# Shaping an antibody against a bacterial acyl carrier protein

The target is a bacterial acyl carrier protein, a small protein of the kind that shuttles growing acyl chains between enzymes. The binder is an antibody Fv.

Target sequence: MQEKLLDIINSIKRNKFEDQFLELKPEQQLREDLNFDSFDLAELTVKIEEEFGVDIFEDGLVNSVHEIYAKL

Starting design: VH: QVQLVQSGAEVKKPGASVKVSCKASGYILKSYTIHWVRQAPGQGLEWIGKIKSSDGETHFNQKFEDRATLTVDRSTSTVYMELSSLRSEDTAVYYCAKNRMLSLPYWGQGTTVTVSS VL: DIQMTQSPSSLSASVGDRVTITCRTSGNINGALAWYQQKPGKAPKLLIYNAVVLQDAVPSRFSGSGSGTDYTLTISSLQPEDFATYYCQHLDEYSLTFGGGTKVEIK

This is the structural model for those sequences.
Amino acid sequence: MQEKLLDIINSIKRNKFEDQFLELKPEQQLREDLNFDSFDLAELTVKIEEEFGVDIFEDGLVNSVHEIYAKL
Amino acid sequence: QVQLVQSGAEVKKPGASVKVSCKASGYILKSYTIHWVRQAPGQGLEWIGKIKSSDGETHFNQKFEDRATLTVDRSTSTVYMELSSLRSEDTAVYYCAKNRMLSLPYWGQGTTVTVSS
Amino acid sequence: DIQMTQSPSSLSASVGDRVTITCRTSGNINGALAWYQQKPGKAPKLLIYNAVVLQDAVPSRFSGSGSGTDYTLTISSLQPEDFATYYCQHLDEYSLTFGGGTKVEIK
């Protein structure tokens, strides 16, 4: 689960030519710490649906890595 | 792709109840949320409530809390909206819509409910 | 609950005009805003989600912008098929709210 989420996030970072993470910390914020904009969040949702079968935004905004885990 | 098909038009008298169905088909996640939205003639969109398919959890616009009931039959992927104690101002088109990414990309065709004496 | 104020309530425009519709929210919604087009007798059609992301098959003349409490839908060059009513929308865990709508009419 954590490895798969890391791979998804890093694939988005690679497509933007940004540095990749060795690991994710629970407190990291999607916009401020991962540098995700609204387009990146849309791509994240698609990749999480494909991998885990979940819409992480079904119940509202999620803003941190630990909030993503709580939806998985 | 996701499709939502609603039951047909209804004509009701004041004080009656109406039950509208919404059958979801296509690629559907294990958990999904269906919203109900109505539109009176010449008026805007009005949210009624929502139901989560996984556990049947519901939330309502307070205007409808005491008259609206939402249920789900997971075996048929069908959601039902029941509105009781109907009044003439409940005359509207009733839509179901499926939530995705904080928006409603999938809508049923609408069900016209007419309340008249 | 978040309240949504959409303006104008109606406007008249000609084919080719640039049209701007605004949606103001009672609290910061962090870009969680969608725009819909609705033609008479039809269900609403999603145009934009996440304030800025164009839904599949929506023409590029439609765009969204804004942040915090102020959001805008723009049609860069109005086409005959764009005469419709437009709605903004926000949802959270407990509720969903639509703006009051903007009717775009032919001048």

The site spans a helical face, including Ser38, Phe39, Ala42 and Glu49, and a loop running from Gly53 to Leu61. Antibody residues carry H: or L: for the heavy or light chain and are numbered sequentially along each; target residues have no prefix. All structures and binding outcomes here are computed, not measured. Each design is built on and compared with the template, the best design so far.

## The acidic loop and the helical face

The first design pairs H:T33K with L:A32G. H:Thr33 hydrogen-bonds to Glu58 through both backbone and side chain, while L:Ala32 rests against Leu61. Engineered into the template, the pair is predicted to loosen binding. The lysine gains a salt bridge to Asp59, but the Glu58 hydrogen bonds disappear, including one from H:Ser31, and glycine gives up Leu61. The added charge probably cannot repay those losses.

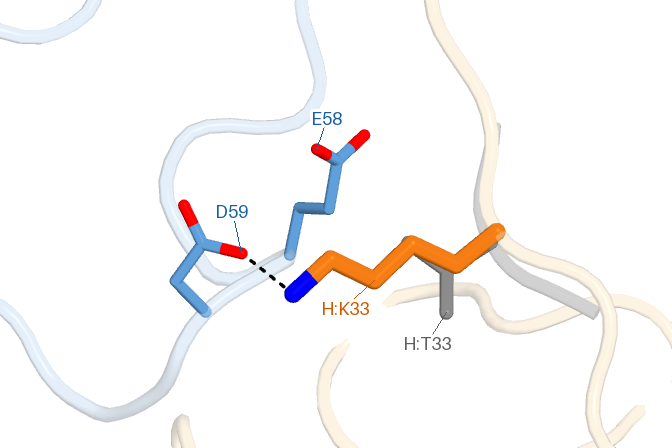
H:T33K beside Glu58 and Asp59, with the old side chain gray, the new one orange and target residues blue. Here and below, any dashes link polar atoms that lie close in one sampled model; the text follows the consensus of the predictions, so the two can differ.

Next come H:I28L, L:N50Q and L:L96A. Of the old residues, only L:Asn50 has a steady contact, hydrogen-bonding to Ser38. In this variant, predicted recognition of the target improves, and it becomes the template. The glutamine only grazes Ser38 and Phe57, the other two remain out of contact, and H:Met101 trades Phe57 for Val46. These contacts do not explain the gain.

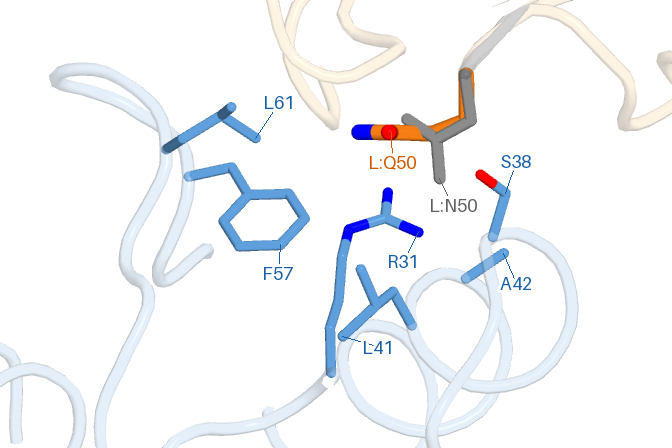
L:N50Q with Ser38, Phe57 and neighboring target residues.

H:M101F and L:E93R replace a methionine lying on Thr45 and Val46 and a glutamate lying against Asp59. According to the prediction, this variant binds about as well as the template, which stays. The phenylalanine covers Leu41, Ala42, Thr45 and Phe57 and keeps the backbone hydrogen bond to Asp55. The arginine pairs with Asp59 but also approaches Lys71, so repulsion may offset the attraction.

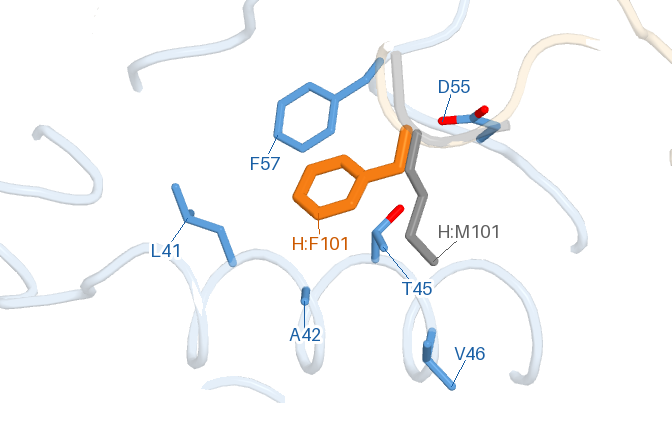
H:M101F among Leu41, Ala42, Thr45 and Phe57.

## The first heavy-chain loop

H:L29S and H:Y32T alter a leucine that spans Glu49, Gly53, Val54 and Asp55 and a tyrosine whose backbone hydrogen-bonds to Glu58. Together they are expected to weaken binding. Both smaller residues make only glancing contact, and H:Thr33 also loses its backbone bond to Glu58. Lost packing, a disturbed loop or both could be responsible.

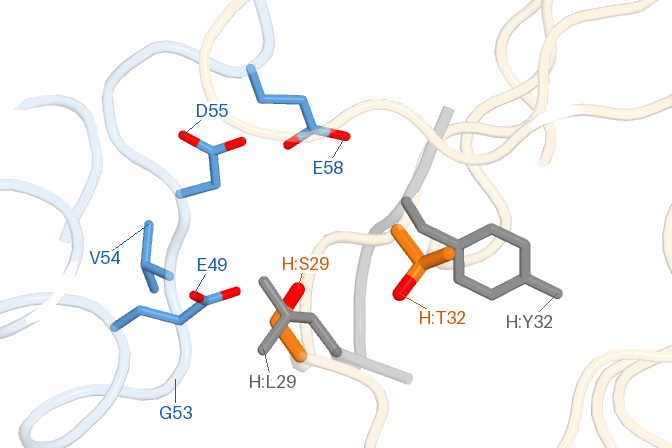
H:L29S and H:Y32T near Glu49, Gly53 and Glu58.

H:L29N changes the same leucine, alongside L:N30F, where the asparagine's backbone bonds to Arg31. Modelled recognition is about equal to the template's, and neither substitution is kept. H:Asn29 hydrogen-bonds to Glu49 and still meets Gly53, while the phenylalanine skims Arg31 and Leu61. A polar bond may compensate for some of the leucine's packing.

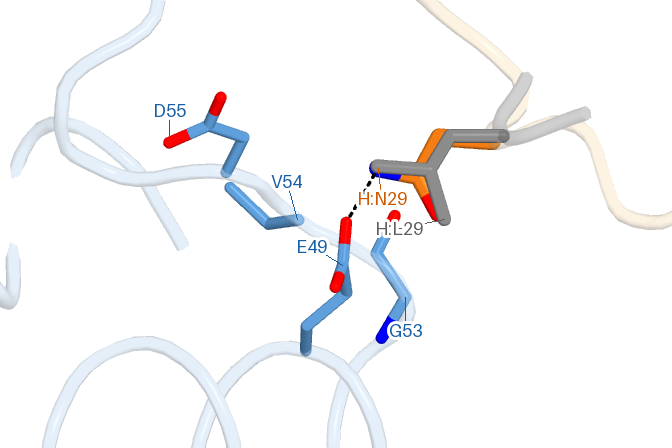
H:L29N with Glu49, Gly53, Val54 and Asp55.

## The third heavy-chain loop and its neighbors

H:M101F returns with L:Y49F, changing the methionine on Thr45 and Val46 and a framework tyrosine on Ala42. The variant is predicted to bind much like the template, which is retained. H:Phe101 covers the same patch as before, and L:Phe49 still meets Ala42. The patch seems to accept either hydrophobic side chain, and the tyrosine hydroxyl looks dispensable.

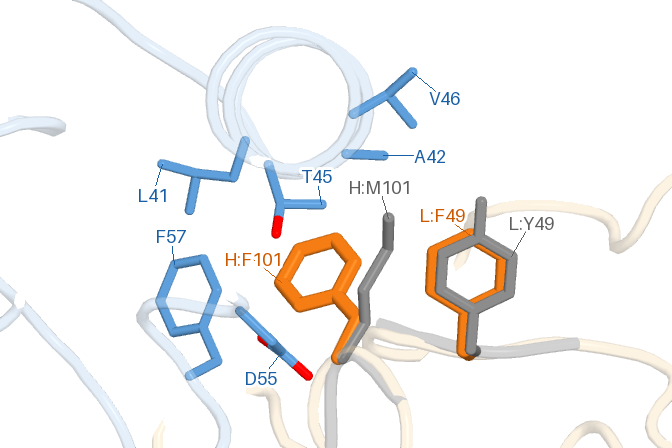
H:M101F and L:Y49F around Ala42, Thr45 and Phe57.

H:K52F and H:L102Y replace a lysine salt-bridged to Asp59 and a leucine nestled against Phe57, Gly60 and Leu61. Introducing them is predicted to loosen binding sharply. The complex cannot be modelled reliably, so the new contacts are unknown. Removing the charge pair and crowding the leucine's site are both plausible causes.

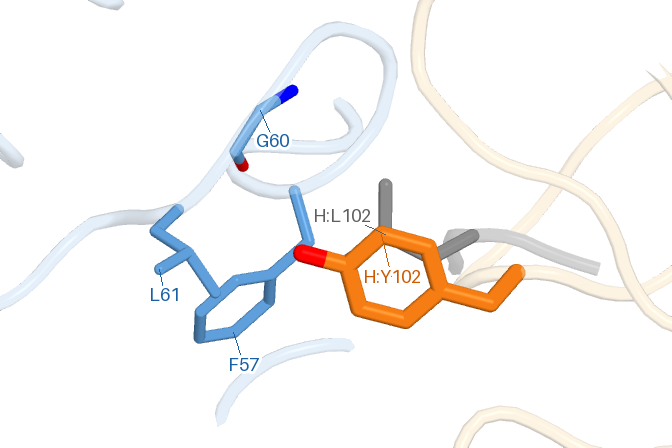
H:L102Y with Phe57, Gly60 and Leu61.

H:R100K and L:N30D change an arginine paired with Glu49 and the asparagine whose backbone meets Arg31. Computed recognition is essentially unchanged, so the template stands. Lysine preserves the salt bridge, suggesting that either positive side chain can serve Glu49. The aspartate lies against Leu61.

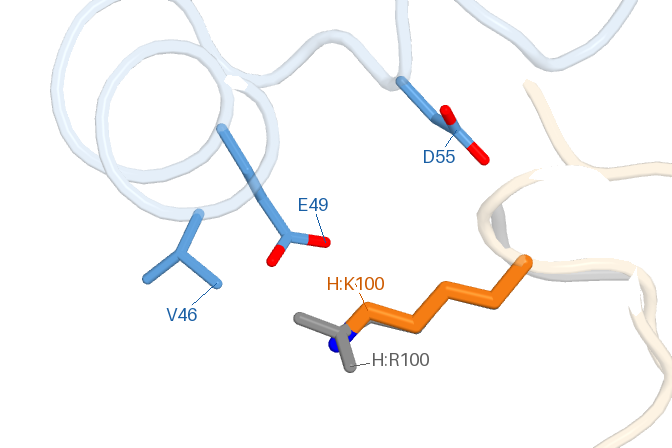
H:R100K near Val46, Glu49 and Asp55.

## Around the binding loops

H:G56S and L:L91I change two residues with no steady target contact. The prediction has this variant binding better than the template, and both substitutions are carried forward. Neither new residue engages the target, and H:Asn99 even loses a hydrogen bond to the Glu58 backbone. An effect on loop shape is possible, but the contacts offer no explanation.

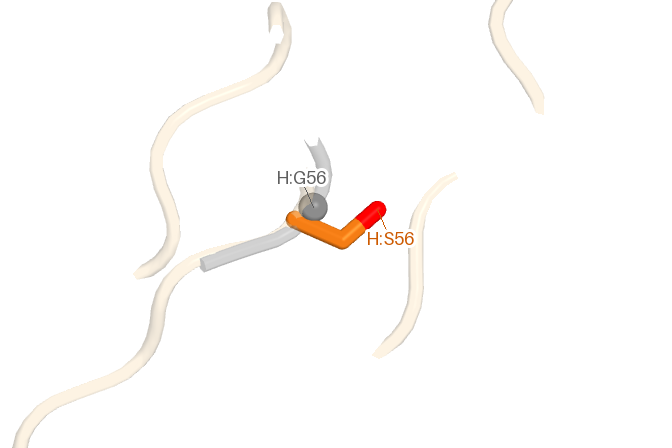
H:G56S, with no target residue close enough to be drawn.

## The hydrophobic patches and the Glu58 flank

H:Y32A, H:L102Y and L:A32V alter the backbone partner of Glu58, the leucine on Phe57, Gly60 and Leu61, and the alanine on Leu61. Built into the template, they greatly weaken predicted binding. No dependable arrangement of the complex emerges. Two enlarged side chains beside Leu61 may be too much, though the lost tyrosine could also matter.

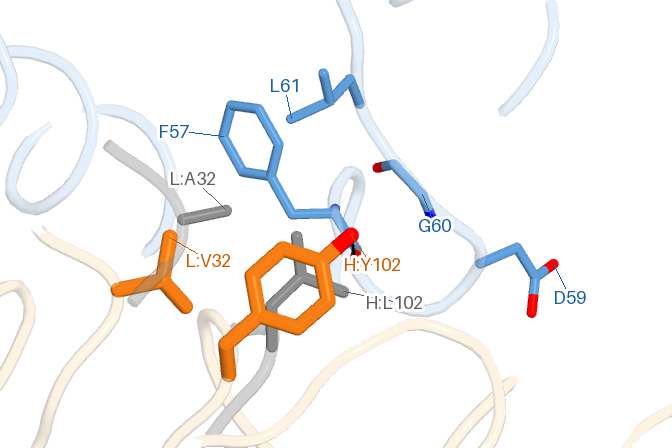
H:L102Y and L:A32V around Phe57, Gly60 and Leu61.

H:L29M changes the leucine spanning Glu49 and Gly53 to Asp55. With it come L:V52N and L:V53I, at two valines on Phe39, the second also touching Ala42. Predicted recognition is far poorer than the template's. Methionine and isoleucine keep their predecessors' contacts, but the asparagine only brushes Ser38 and Phe39, and backbone bonds to Glu58 and Arg31 vanish elsewhere. A polar group against Phe39 is a reasonable suspect, though it is not tested alone.

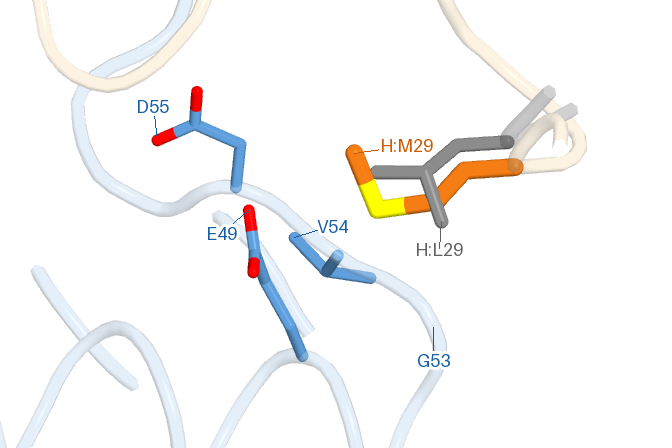
H:L29M against Glu49, Gly53, Val54 and Asp55.

H:L29F, H:L102Y and L:A32R enlarge the leucine on Glu49 and Gly53 to Asp55, along with the leucine and alanine that meet Leu61. This variant is computed to bind far worse. The tyrosine hydrogen-bonds to the backbone of Phe57, Gly60 and Leu61, but the phenylalanine retains only Glu49 and the arginine finds no steady partner. H:Lys30 gains contacts while H:Tyr32 and H:Thr33 lose their backbone bonds to Glu58, suggesting that the added bulk shifts the antibody.

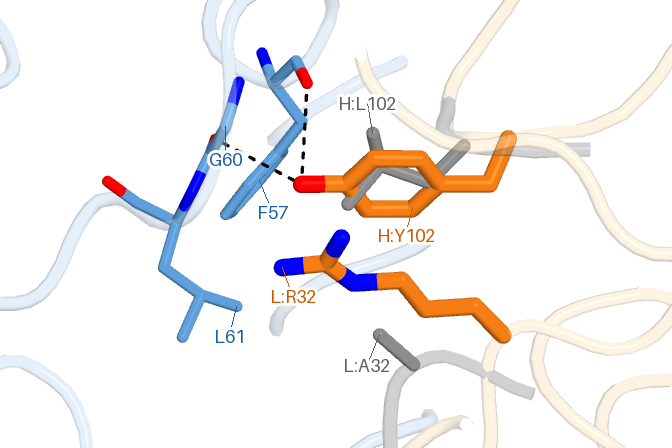
H:L102Y and L:A32R near Phe57, Gly60 and Leu61.

H:L102N, L:Y49F and L:V53F replace the leucine on Phe57, Gly60 and Leu61, the tyrosine on Ala42, and the valine on Phe39 and Ala42. The combination is expected to loosen binding substantially, and its placement on the target is uncertain. Since L:Y49F was tolerated earlier, the polar residue at H:102 and the ring at L:53 are likelier causes.

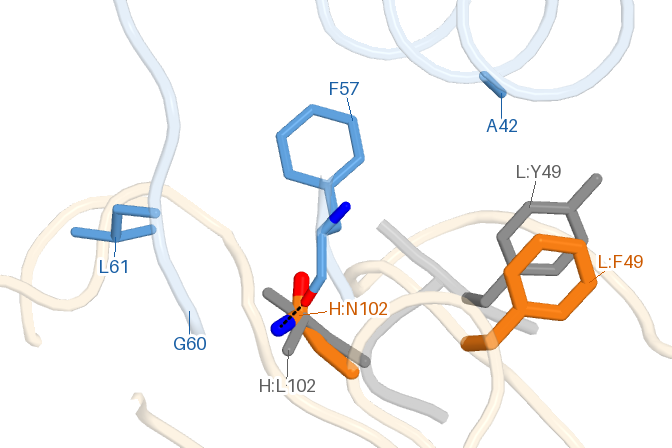
H:L102N and L:Y49F with Ala42, Phe57, Gly60 and Leu61.

H:Y32P alone changes the tyrosine whose backbone bonds to Glu58. Modelled recognition is poorer than the template's. Proline scarcely reaches Glu58, H:Ser31 loses its bond there, and H:Leu29 slips off Gly53 and Val54. Threonine at this position also lost the backbone bond, so tyrosine may help hold the loop in shape.

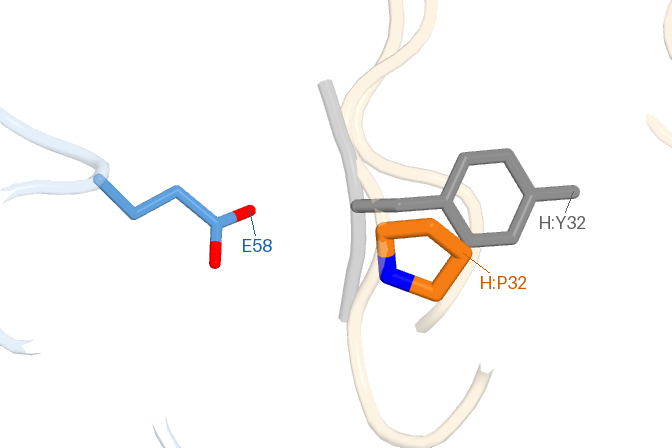
H:Y32P beside Glu58.

## The rim of the site

L:G31E adds a side chain where glycine makes no steady contact. According to the prediction, the variant binds better, and it becomes the template. The glutamate hydrogen-bonds to Ser38, while H:Met101 exchanges Val46 for Leu41 and Ala42. This substitution alone accounts for the gain, probably by supplying an acceptor for the serine hydroxyl.

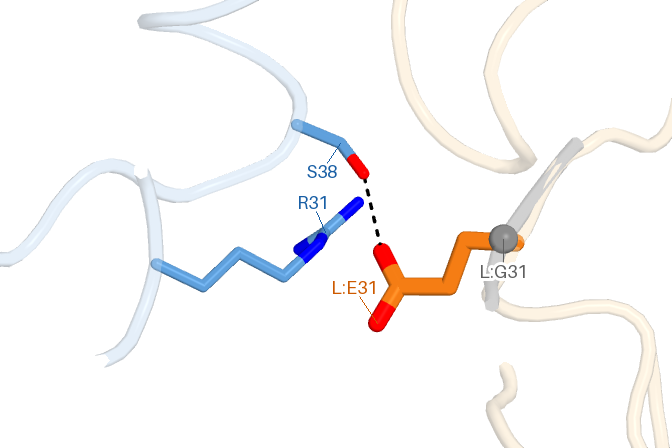
L:G31E with Arg31 and Ser38.

H:Y27A removes a ring that just grazes Glu49. Predicted binding is preserved, and the template is unchanged. Alanine makes no steady contact, suggesting that the ring adds little to the interface.

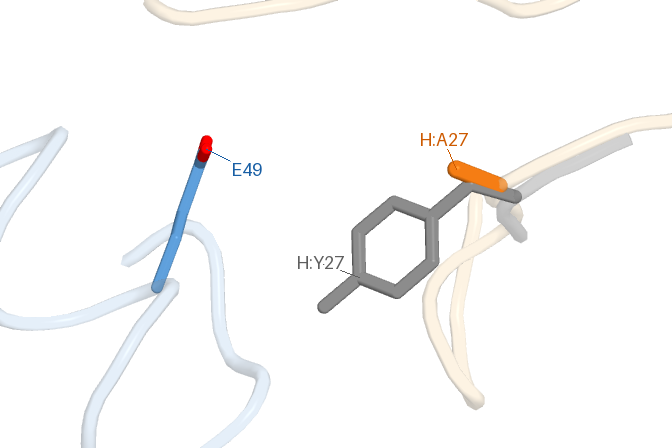
H:Y27A near Glu49.

## What this target wants

The best design carries H:I28L, H:G56S, L:G31E, L:N50Q, L:L91I and L:L96A. It is predicted to bind far better than the starting antibody, with a confidently modelled interface.

Final design: VH: QVQLVQSGAEVKKPGASVKVSCKASGYLLKSYTIHWVRQAPGQGLEWIGKIKSSDSETHFNQKFEDRATLTVDRSTSTVYMELSSLRSEDTAVYYCAKNRMLSLPYWGQGTTVTVSS VL: DIQMTQSPSSLSASVGDRVTITCRTSGNINEALAWYQQKPGKAPKLLIYQAVVLQDAVPSRFSGSGSGTDYTLTISSLQPEDFATYYCQHIDEYSATFGGGTKVEIK

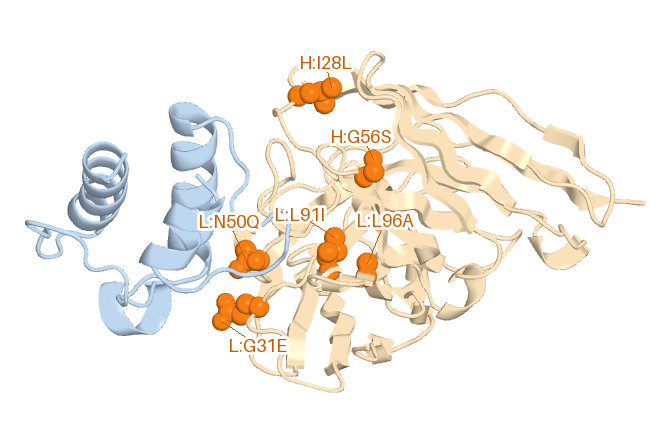
The final complex, with the target pale blue, the binder pale orange and side chains that differ from the start as orange spheres.

The predictions favor a hydrophobic center: methionine or phenylalanine at H:101 over Leu41, Ala42, Thr45 and Phe57, and leucine at H:102 against Phe57, Gly60 and Leu61. Every design replacing that leucine fares far worse, although always with other substitutions. The best design also keeps alanine at L:32 beside Leu61, valines at L:52 and L:53 on Phe39, and leucine at H:29 across Gly53 to Asp55.

Around that center, they favor well-placed polar partners: H:Ser31, H:Tyr32 and H:Thr33 bonding to Glu58, lysine at H:52 for Asp59, a positive charge at H:100 for Glu49, and glutamate at L:31 for Ser38. They argue against crowding Leu61, putting polar residues on the hydrophobic patches, or disturbing the loop that holds Glu58. An extra salt bridge to Asp59 brings no predicted gain in either design that adds one.